Mutating an antibody against the kinase BtrW

Target, bacterial serine/threonine-protein kinase BtrW, whose residues carry no prefix: MIMKKMPARVESLHELLTFIRAEAKKRGFSESALNRIELVAEEALVNVFVHGYAKGQGQVEVRCLVADDPSLTIEIHDTGVAFDPLSLADPDVQSDLTKRKIGGMGVFFIRKMTDRVAYRREGNSNILAMTFLNR

Starting antibody Fv, with heavy (H:) and light (L:) chains each numbered sequentially: VH: EVQLVQSGAEVKKPGASVKVSCKASGYTFTSYIVHWVRQAPGQGLEWIGGIIPKLDETFYRRKFQGRVTMTADTSTSTVYMELSSLRSEDTAVYYCARSPISRPTDTYWGQGTLVTVSS VL: DVQVTQSPSSLSASVGDRVTITCRSSESLDFGGGYSSLSWYLHKPGKAPQLLIYEASNRASGVPDRFSGSGSGTDFTLTISSLQPEDFATYYCQQLRDPQLTFGQGTKVEIK

The predicted pose of the binder on its target:
């Protein structure tokens, strides 16, 4: 596991995306896949920068998890307000997760471009886990 | 300072196709979607579809599925929208618009392209 | 598909008037964090549409303070607190919750 923690603001975006792209490249992902991974990560990180901290400043941590299979899991950790980017409802209210999970172009995009995606809340931390298979 | 410049007006006959271009200038390293929106005379705005140029991923309104093709040439920062089997109802001003994929916080529009379909 | 319907279809007003336009969605437009996937646009003949409000209540860059958006769930409102000469235009709401993006039918604001 390799991680990078930075201020949760747009100025951190380039460095965080460079970190993610470098780790994906080490796993042998194609240029097309690297573009996809980077774009999905950008969407997820921008959501943290905008939605995660009501007063503007906070931290974000990106963790790159490597398994024995040819995959990469990127976890985005923040300690902001509870926010599930995969849900169409308030994360504190269990929405009907079996019904249409179509939420704006951003949620649709993340789900379409990742192989597995999950959200969890652990204590005061939001964790978005996005898994990409290297096929 | 992002600018979107569209190709000029077109006059077409029913059954023909039209291809409208939209060239972006300015900063191009951020991820975004380019939407196409039209307005027929006396009508409201209508979304046609969008393309994410970096991924060559397209999203079409169901009504236009099968008649519209969107493509991108990243080397020239240009996107294209081609609409086939034109009808008089396709007479409209066609706009391209660039925005962030999930949040339309910075939406930039082209000047519009009038497409006239008449016999 | 998610549909949005505006009211009224048109209105006449004088400079200085408070103008209110409503947009009703066939399904909730809410998503996490207390945000709703609804935008408001201004459109004048011969010009490109201009984004006024995104996520129901956030003013886009450069948009004057007299424009405000409110609402959640299925009911949304655009308010112009004191109408100016340049505000005579057609206004559209747009839902962005369903990837099949749709605009309302428009509300034409005319000078009285």
């Amino acid at each position: 596991m390799i991680m990078k923690k930075m201020p949760a603001r747009v100025e951190s975006l380039h460095e965080l995306l460079t970190f993610i792209r470098a780790e994906a490249k080490k796993r042998g992902f194609s240029e097309s896949a690297l573009n996809r991974i980077e774009l999905v990560a950008e969407e997820a990180l921008v959501n943290v920068f905008v939605h995660g901290y009501a007063k503007g400043q906070g931290q974000v941590e990106v963790r790159c998890l490597v398994a024995d299979d040819p995959s990469l899991t990127i976890e985005i950790h923040d300690t902001g307000v509870a926010f599930d980017p995969l849900s169409l409802a308030d994360p504190d209210v269990q929405s009907d997760l079996t019904k249409r999970k179509i939420g704006g172009m951003g949620v649709f995009f993340i789900r379409k471009m990742t192989d597995r995606v999950a959200y969890r809340r652990e204590g005061n931390s939001n964790i978005l886990a996005m898994t990409f298979l290297n096929r | 300072e992002v600018q979107l410049v569209q190709s000029g007006a077109e006059v077409k006959k029913p059954g023909a196709s039209v291809k409208v271009s939209c060239k972006a200038s300015g900063y191009t390293f951020t991820s975004y979607i380019v939407h196409w929106v039209r307005q027929a005379p006396g009508q409201g705005l209508e979304w046609i579809g969008g393309i994410i140029p970096k991924l060559d991923e397209t999203f079409y309104r169901r009504k236009f599925q099968g008649r519209v093709t969107m493509t991108a040439d990243t080397s020239t920062s240009t996107v294209y929208m081609e609409l086939s089997s034109l009808r008089s109802e396709d007479t409209a001003v066609y706009y391209c618009a660039r925005s962030p994929i999930s949040r339309p916080t910075d939406t930039y529009w082209g000047q519009g392209t009038l497409v006239t379909v008449s016999s | 598909d998610v549909q949005v319907t505006q009211s009224p279809s048109s209105l006449s007003a004088s400079v200085g008037d408070r103008v209110t336009i409503t947009c009703r969605s066939s399904e909730s437009l809410d998503f996490g964090g207390g945000y709703s996937s609804l935008s408001w646009y201004l459109h004048k003949p011969g010009k490109a549409p201009q984004l006024l409000i995104y996520e129901a209540s956030n003013r886009a860059s450069g948009v004057p303070d007299r424009f405000s958006g409110s609402g959640s769930g299925t009911d949304f409102t655009l308010t112009i607190s004191s109408l100016q000469p340049e505000d005579f235009a057609t206004y559209y709401c747009q839902q962005l919750r369903d990837p099949q993006l749709t605009f309302g039918q428009g509300t034409k604001v005319e000078i009285k």

All structures and outcomes here are computed rather than measured, with binding predicted from how a model scores the interface.

1. Q: How do H:L55M, L:G32E and L:G33I affect the starting design? H:L55 rests against N35, R36, L39, F109 and M113, while both glycines graze F83. A: The variant scores far below the start and cannot be placed reliably on the target. Methionine may fit poorly, or the light-chain loop may need its flexible glycines.

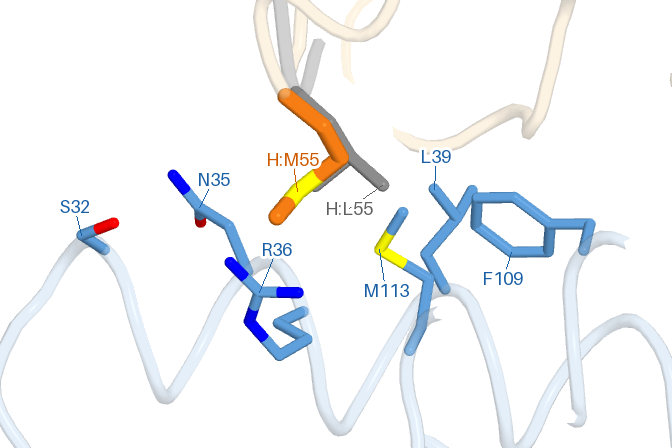
H:L55M near N35, R36, L39, F109 and M113, with the old side chain gray, the new one orange and target residues blue. Each close-up shows one of several predicted models, with close polar atoms joined by dashes; a bond that most other predictions lack is treated as absent in the text.

2. Q: What happens with H:I101W and L:R97S? H:I101 sits against L39, E43 and F109, and L:R97 hydrogen-bonds to the backbone of I102 and G104. A: This pair is far inferior by the score, so the start remains the current lead. No dependable structure emerges, but tryptophan may be too bulky for the space between these helical residues.

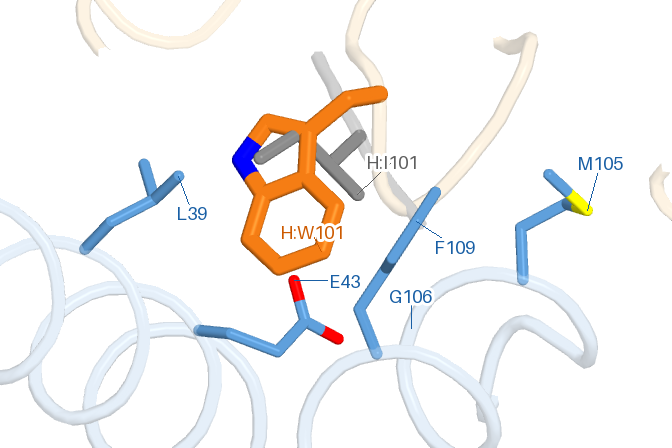
H:I101W beside L39, E43, M105 and F109.

3. Q: Do L:Y35L and L:L96A make a difference? L:Y35 lies against target H51, and L:L96 brushes G104 and M105. A: The score is essentially unchanged, and neither mutation is kept. L:L35 still meets H51, and L:A96 forms a backbone hydrogen bond with M105, suggesting that neither original side chain is essential.

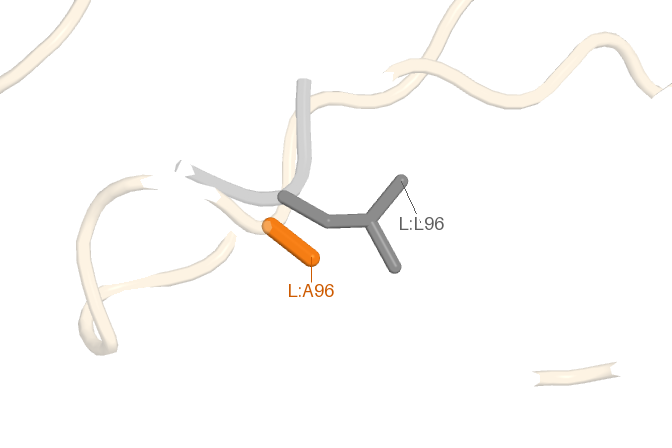
L:L96A, with no target residue near enough to be drawn.

4. Q: What do H:S102D and L:D98K do? H:S102 hydrogen-bonds to E43 and touches G106, whereas L:D98 has no consistent partner. A: They score far below the current lead. The binding geometry is uncertain, though replacing a hydrogen-bond donor with a negative charge would be expected to repel E43.

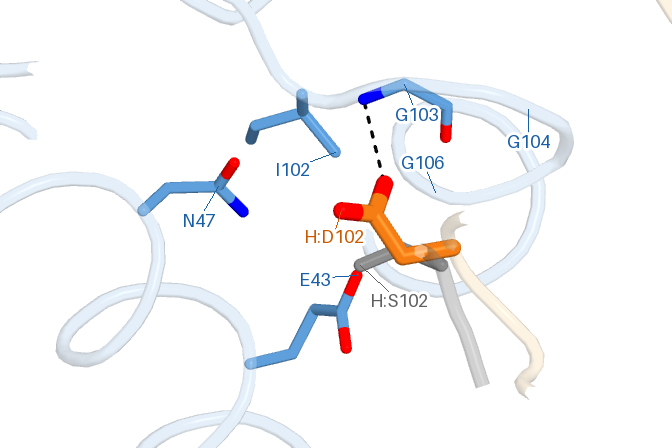
H:S102D with E43, N47, I102 and G106.

5. Q: How do H:S31I, H:K54N and L:G33R fare? H:S31 hydrogen-bonds to E42, H:K54 forms a salt bridge with E38, and L:G33 skims F83. A: By the score, the variant is inferior. It has no reliable pose, but isoleucine lacks the hydroxyl and asparagine the charge, so both glutamates plausibly lose a partner.

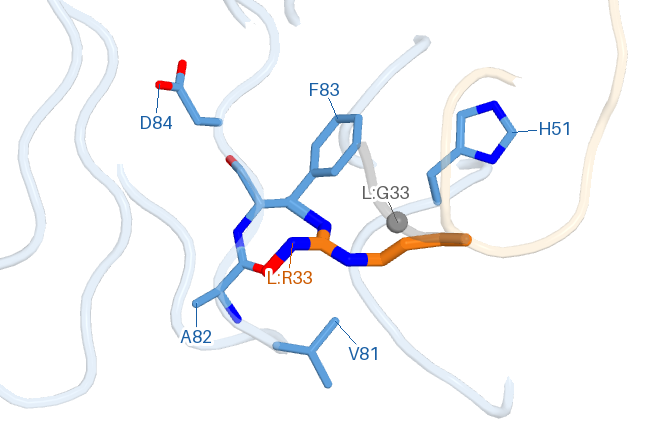
L:G33R near target H51, V81, F83 and D84.

6. Q: What follows from H:I101T and L:L101K? The isoleucine contacts L39, E43 and F109, and the leucine contacts M105. A: The result falls far below the current lead, with no trustworthy placement. Both mutations bring polar groups to largely nonpolar surfaces, so either could be responsible.

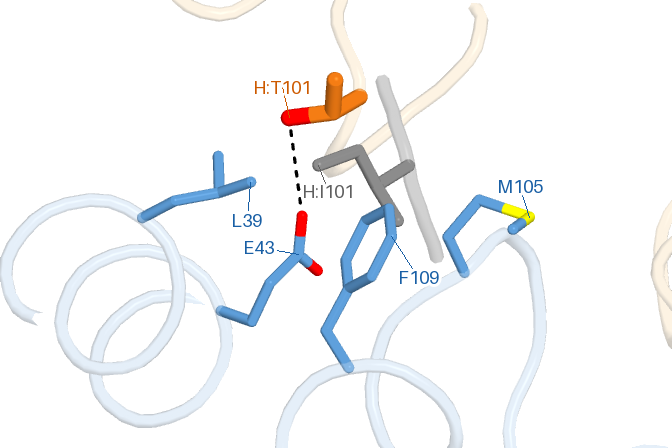
H:I101T among L39, E43, M105 and F109.

7. Q: Where do H:I52V, H:L55V and L:Q100F rank? In CDR-H2, H:I52 touches F109, and H:L55 spans N35, R36, L39, F109 and M113. L:Q100 has no regular contact. A: The variant is far superior by the score and becomes the current lead. H:V52 retains F109, H:V55 keeps all its partners except F109, and L:F100 still makes no regular contact. Elsewhere, H:F59 reaches F109, and L:L96 replaces L:L101 against M105. The shorter valines may let neighbouring residues settle closer, although no single mutation can be credited.

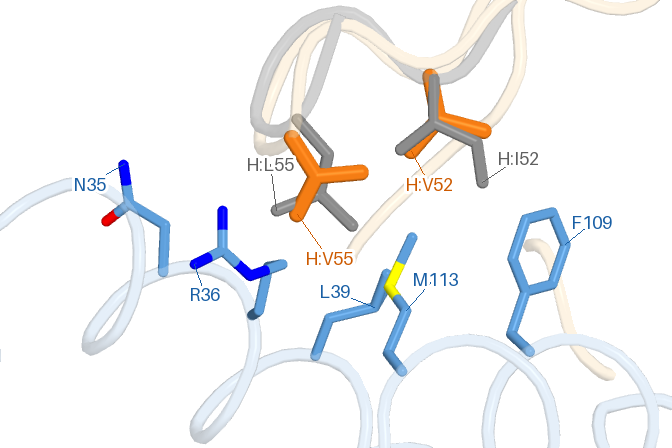
H:L55V and H:I52V with N35, R36, L39, F109 and M113.

8. Q: What is the effect of L:D98K and L:P99A? In the current lead, both CDR-L3 residues lean on F108. A: The variant scores about level and is not carried forward. The pose shifts, yet both replacements still meet F108, so this contact seems to tolerate different side chains. That also points toward H:S102D as the problem in round 4.

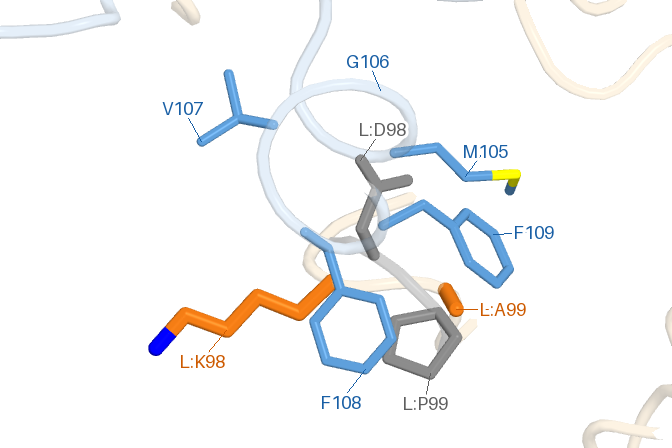
L:D98K and L:P99A beside M105, F108 and F109.

9. Q: How does the design respond to H:I101D and L:E55M? H:I101 still lies against L39, E43 and F109, while L:E55 has no settled partner. A: It scores far below the current lead and yields no credible pose. Burying aspartate beside nonpolar side chains and the acidic E43 is the likely cost.

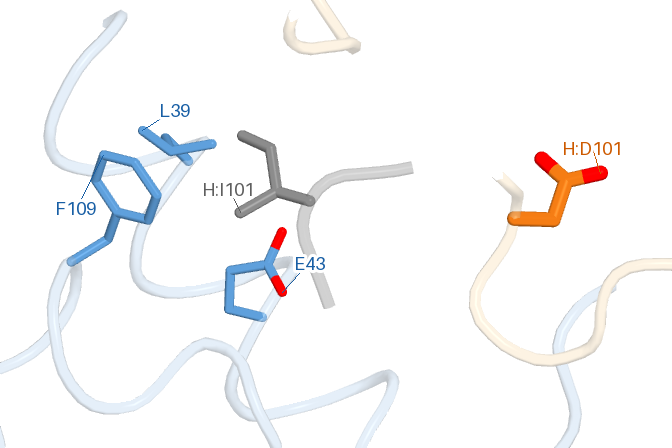
H:I101D laid onto the earlier design's pose, with L39, E43 and F109.

10. Q: What comes of L:F31L and L:P99V? L:F31 now only grazes K101, and L:P99 rests on F108. A: The pair scores above the current lead and is carried forward. L:L31 fits against G103 and G104, while L:V99 preserves the F108 contact. Leucine may nestle against these glycines more easily than a rigid ring, though its contribution is not isolated.

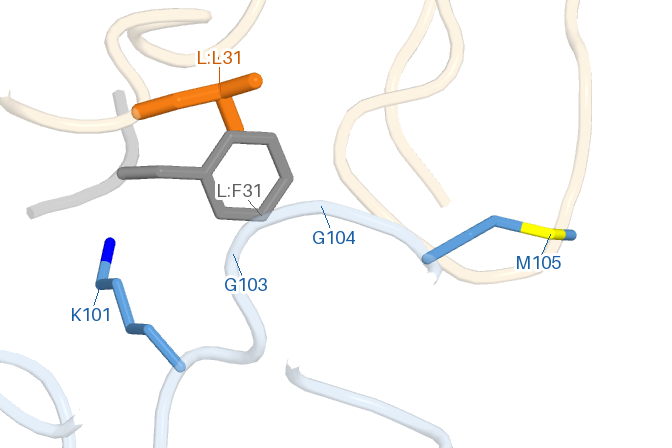
L:F31L near K101, G103, G104 and M105.

11. Q: How do H:S31T, H:K54V and L:L31V compare? H:S31 hydrogen-bonds to E42, H:K54 pairs with E38 and contacts N35 and L39, and L:L31 meets G103 and G104. A: The score rates them far inferior. In a shifted pose, H:T31 keeps its bonds to E42, but H:V54 touches only N35, and L:V31 leaves the glycines. The missing salt bridge and looser light-chain packing are the probable causes.

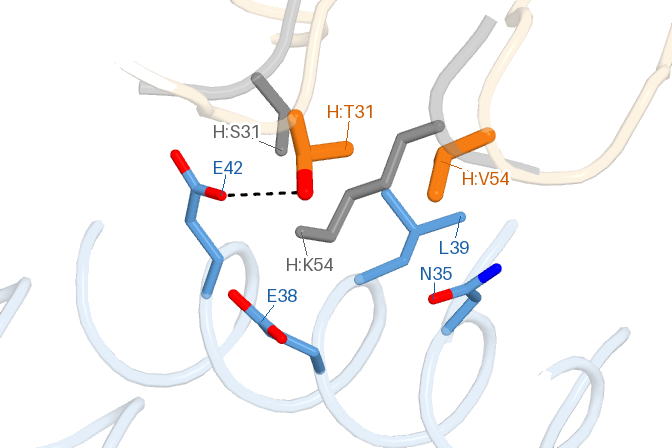
H:K54V and H:S31T with N35, E38, L39 and E42.

12. Q: What about H:S102N and L:R97V? H:S102 makes a backbone hydrogen bond with E43, and L:R97 now merely brushes I102, G103 and G104. A: The score hardly moves, so the current lead stays. H:N102 hydrogen-bonds to E43 and touches V46, while L:V97 sits against I102. Unlike aspartate, asparagine is neutral and can donate a hydrogen bond, which may explain why it is tolerated.

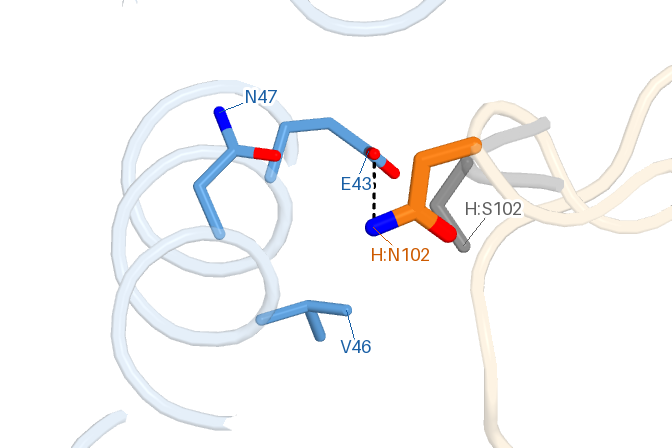
H:S102N beside E43, V46 and N47.

13. Q: Where do H:K54E and L:R97L leave the design? The lysine engages N35, E38 and L39, while the arginine lightly touches I102 through G104. A: They put it far below the current lead. H:E54 has no salt bridge and only skims N35 and L39, neighbouring H:V55 loses N35, and L:L97 grazes K101. Since L:97 tolerates valine in round 12, repulsion between H:E54 and E38 is the likelier explanation.

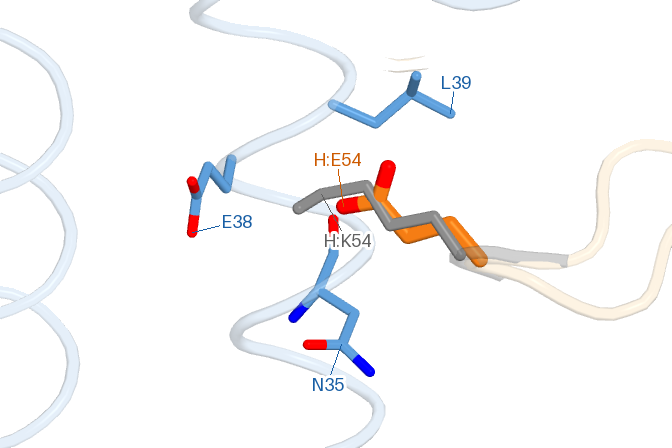
H:K54E with N35, E38 and L39.

14. Q: What results from L:L96S and L:V99P, the latter restoring the starting proline? L:L96 contacts M105, and L:V99 contacts F108. A: Superior by the score, this variant becomes the current lead. L:P99 covers M105, F108 and F109, and H:F59 gains K112, although L:S96 scarcely reaches M105 and H:I33 loses it. Proline may shape the loop for broader nonpolar contact. If so, the gain in round 10 probably owes more to L:F31L than to the valine.

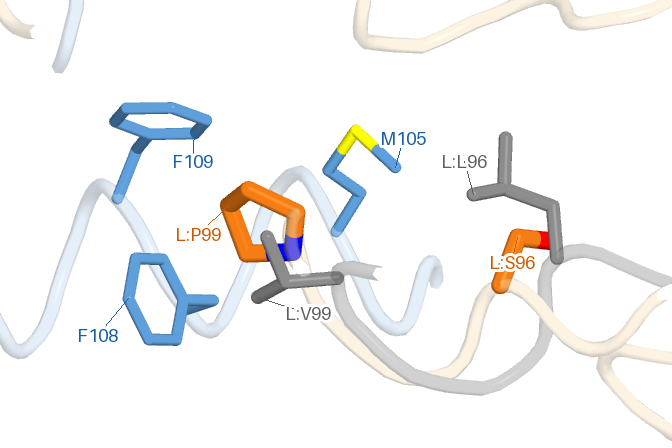
L:V99P and L:L96S near M105, F108 and F109.

15. Q: How do H:I101F and L:Y35E perform? H:I101 touches L39, E43, M105 and F109, and L:Y35 now lies against K101. A: The variant scores below the current lead and is set aside. H:F101 keeps the same partners, L:E35 hydrogen-bonds to target H51 instead of contacting K101, and H:S102 gains a hydrogen bond to E43. These contacts do not clearly explain the decline.

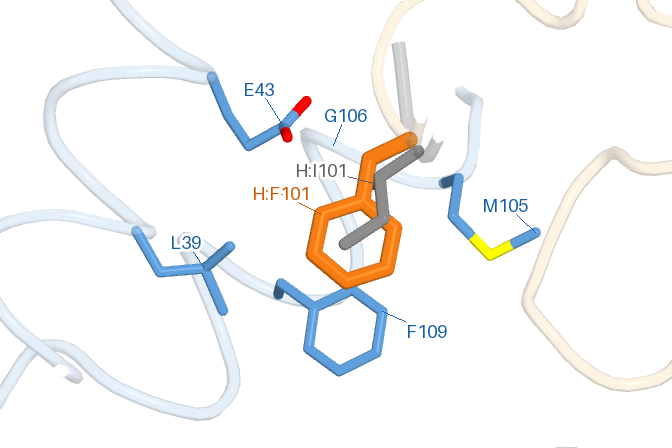
H:I101F among L39, E43, M105 and F109.

The best design overall comes from round 14 and scores far above the start, with a confidently predicted interface. It carries H:I52V, H:L55V, L:F31L, L:L96S and L:Q100F.

Its sequence: VH: EVQLVQSGAEVKKPGASVKVSCKASGYTFTSYIVHWVRQAPGQGLEWIGGIVPKVDETFYRRKFQGRVTMTADTSTSTVYMELSSLRSEDTAVYYCARSPISRPTDTYWGQGTLVTVSS VL: DVQVTQSPSSLSASVGDRVTITCRSSESLDLGGGYSSLSWYLHKPGKAPQLLIYEASNRASGVPDRFSGSGSGTDFTLTISSLQPEDFATYYCQQSRDPFLTFGQGTKVEIK

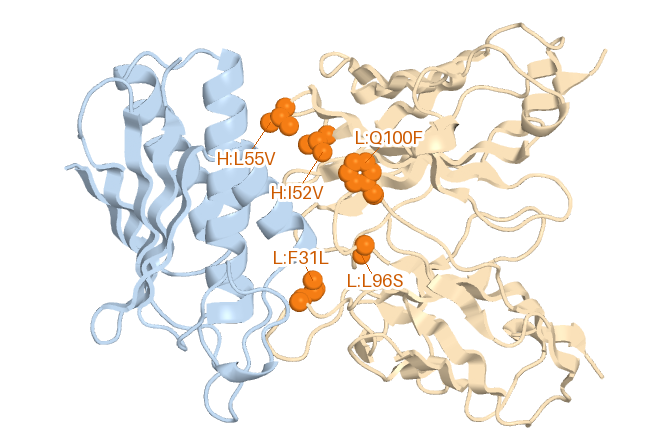
The whole final complex, with the target pale blue, the binder pale orange and side chains that differ from the start as orange spheres.

What does BtrW want from a binder? Because every round combines mutations, the preferences of individual positions are inferences. The predictions favor compact nonpolar side chains against the helical patch of L39, M105, F108, F109 and M113: isoleucine at H:101, valines at H:52 and H:55, and probably proline at L:99, with the ring of H:F59 alongside. Leucine appears to suit L:31, although it is not a main contact in the final complex.

Around that patch, the predictions favor partners for the target's charges. H:K54 pairs with E38 despite the nearby R21, H:S31 hydrogen-bonds to E42, and a neutral serine or asparagine suits H:102 near E43. The acidic H:E57 and L:E55 form modelled salt bridges with K112 and K101, respectively. Positions L:96 through L:98 seem more forgiving.

The predictions argue against removing the lysine at H:54, placing acidic residues at H:54, H:101 or H:102, and exchanging H:I101 for a polar or bulky aromatic side chain.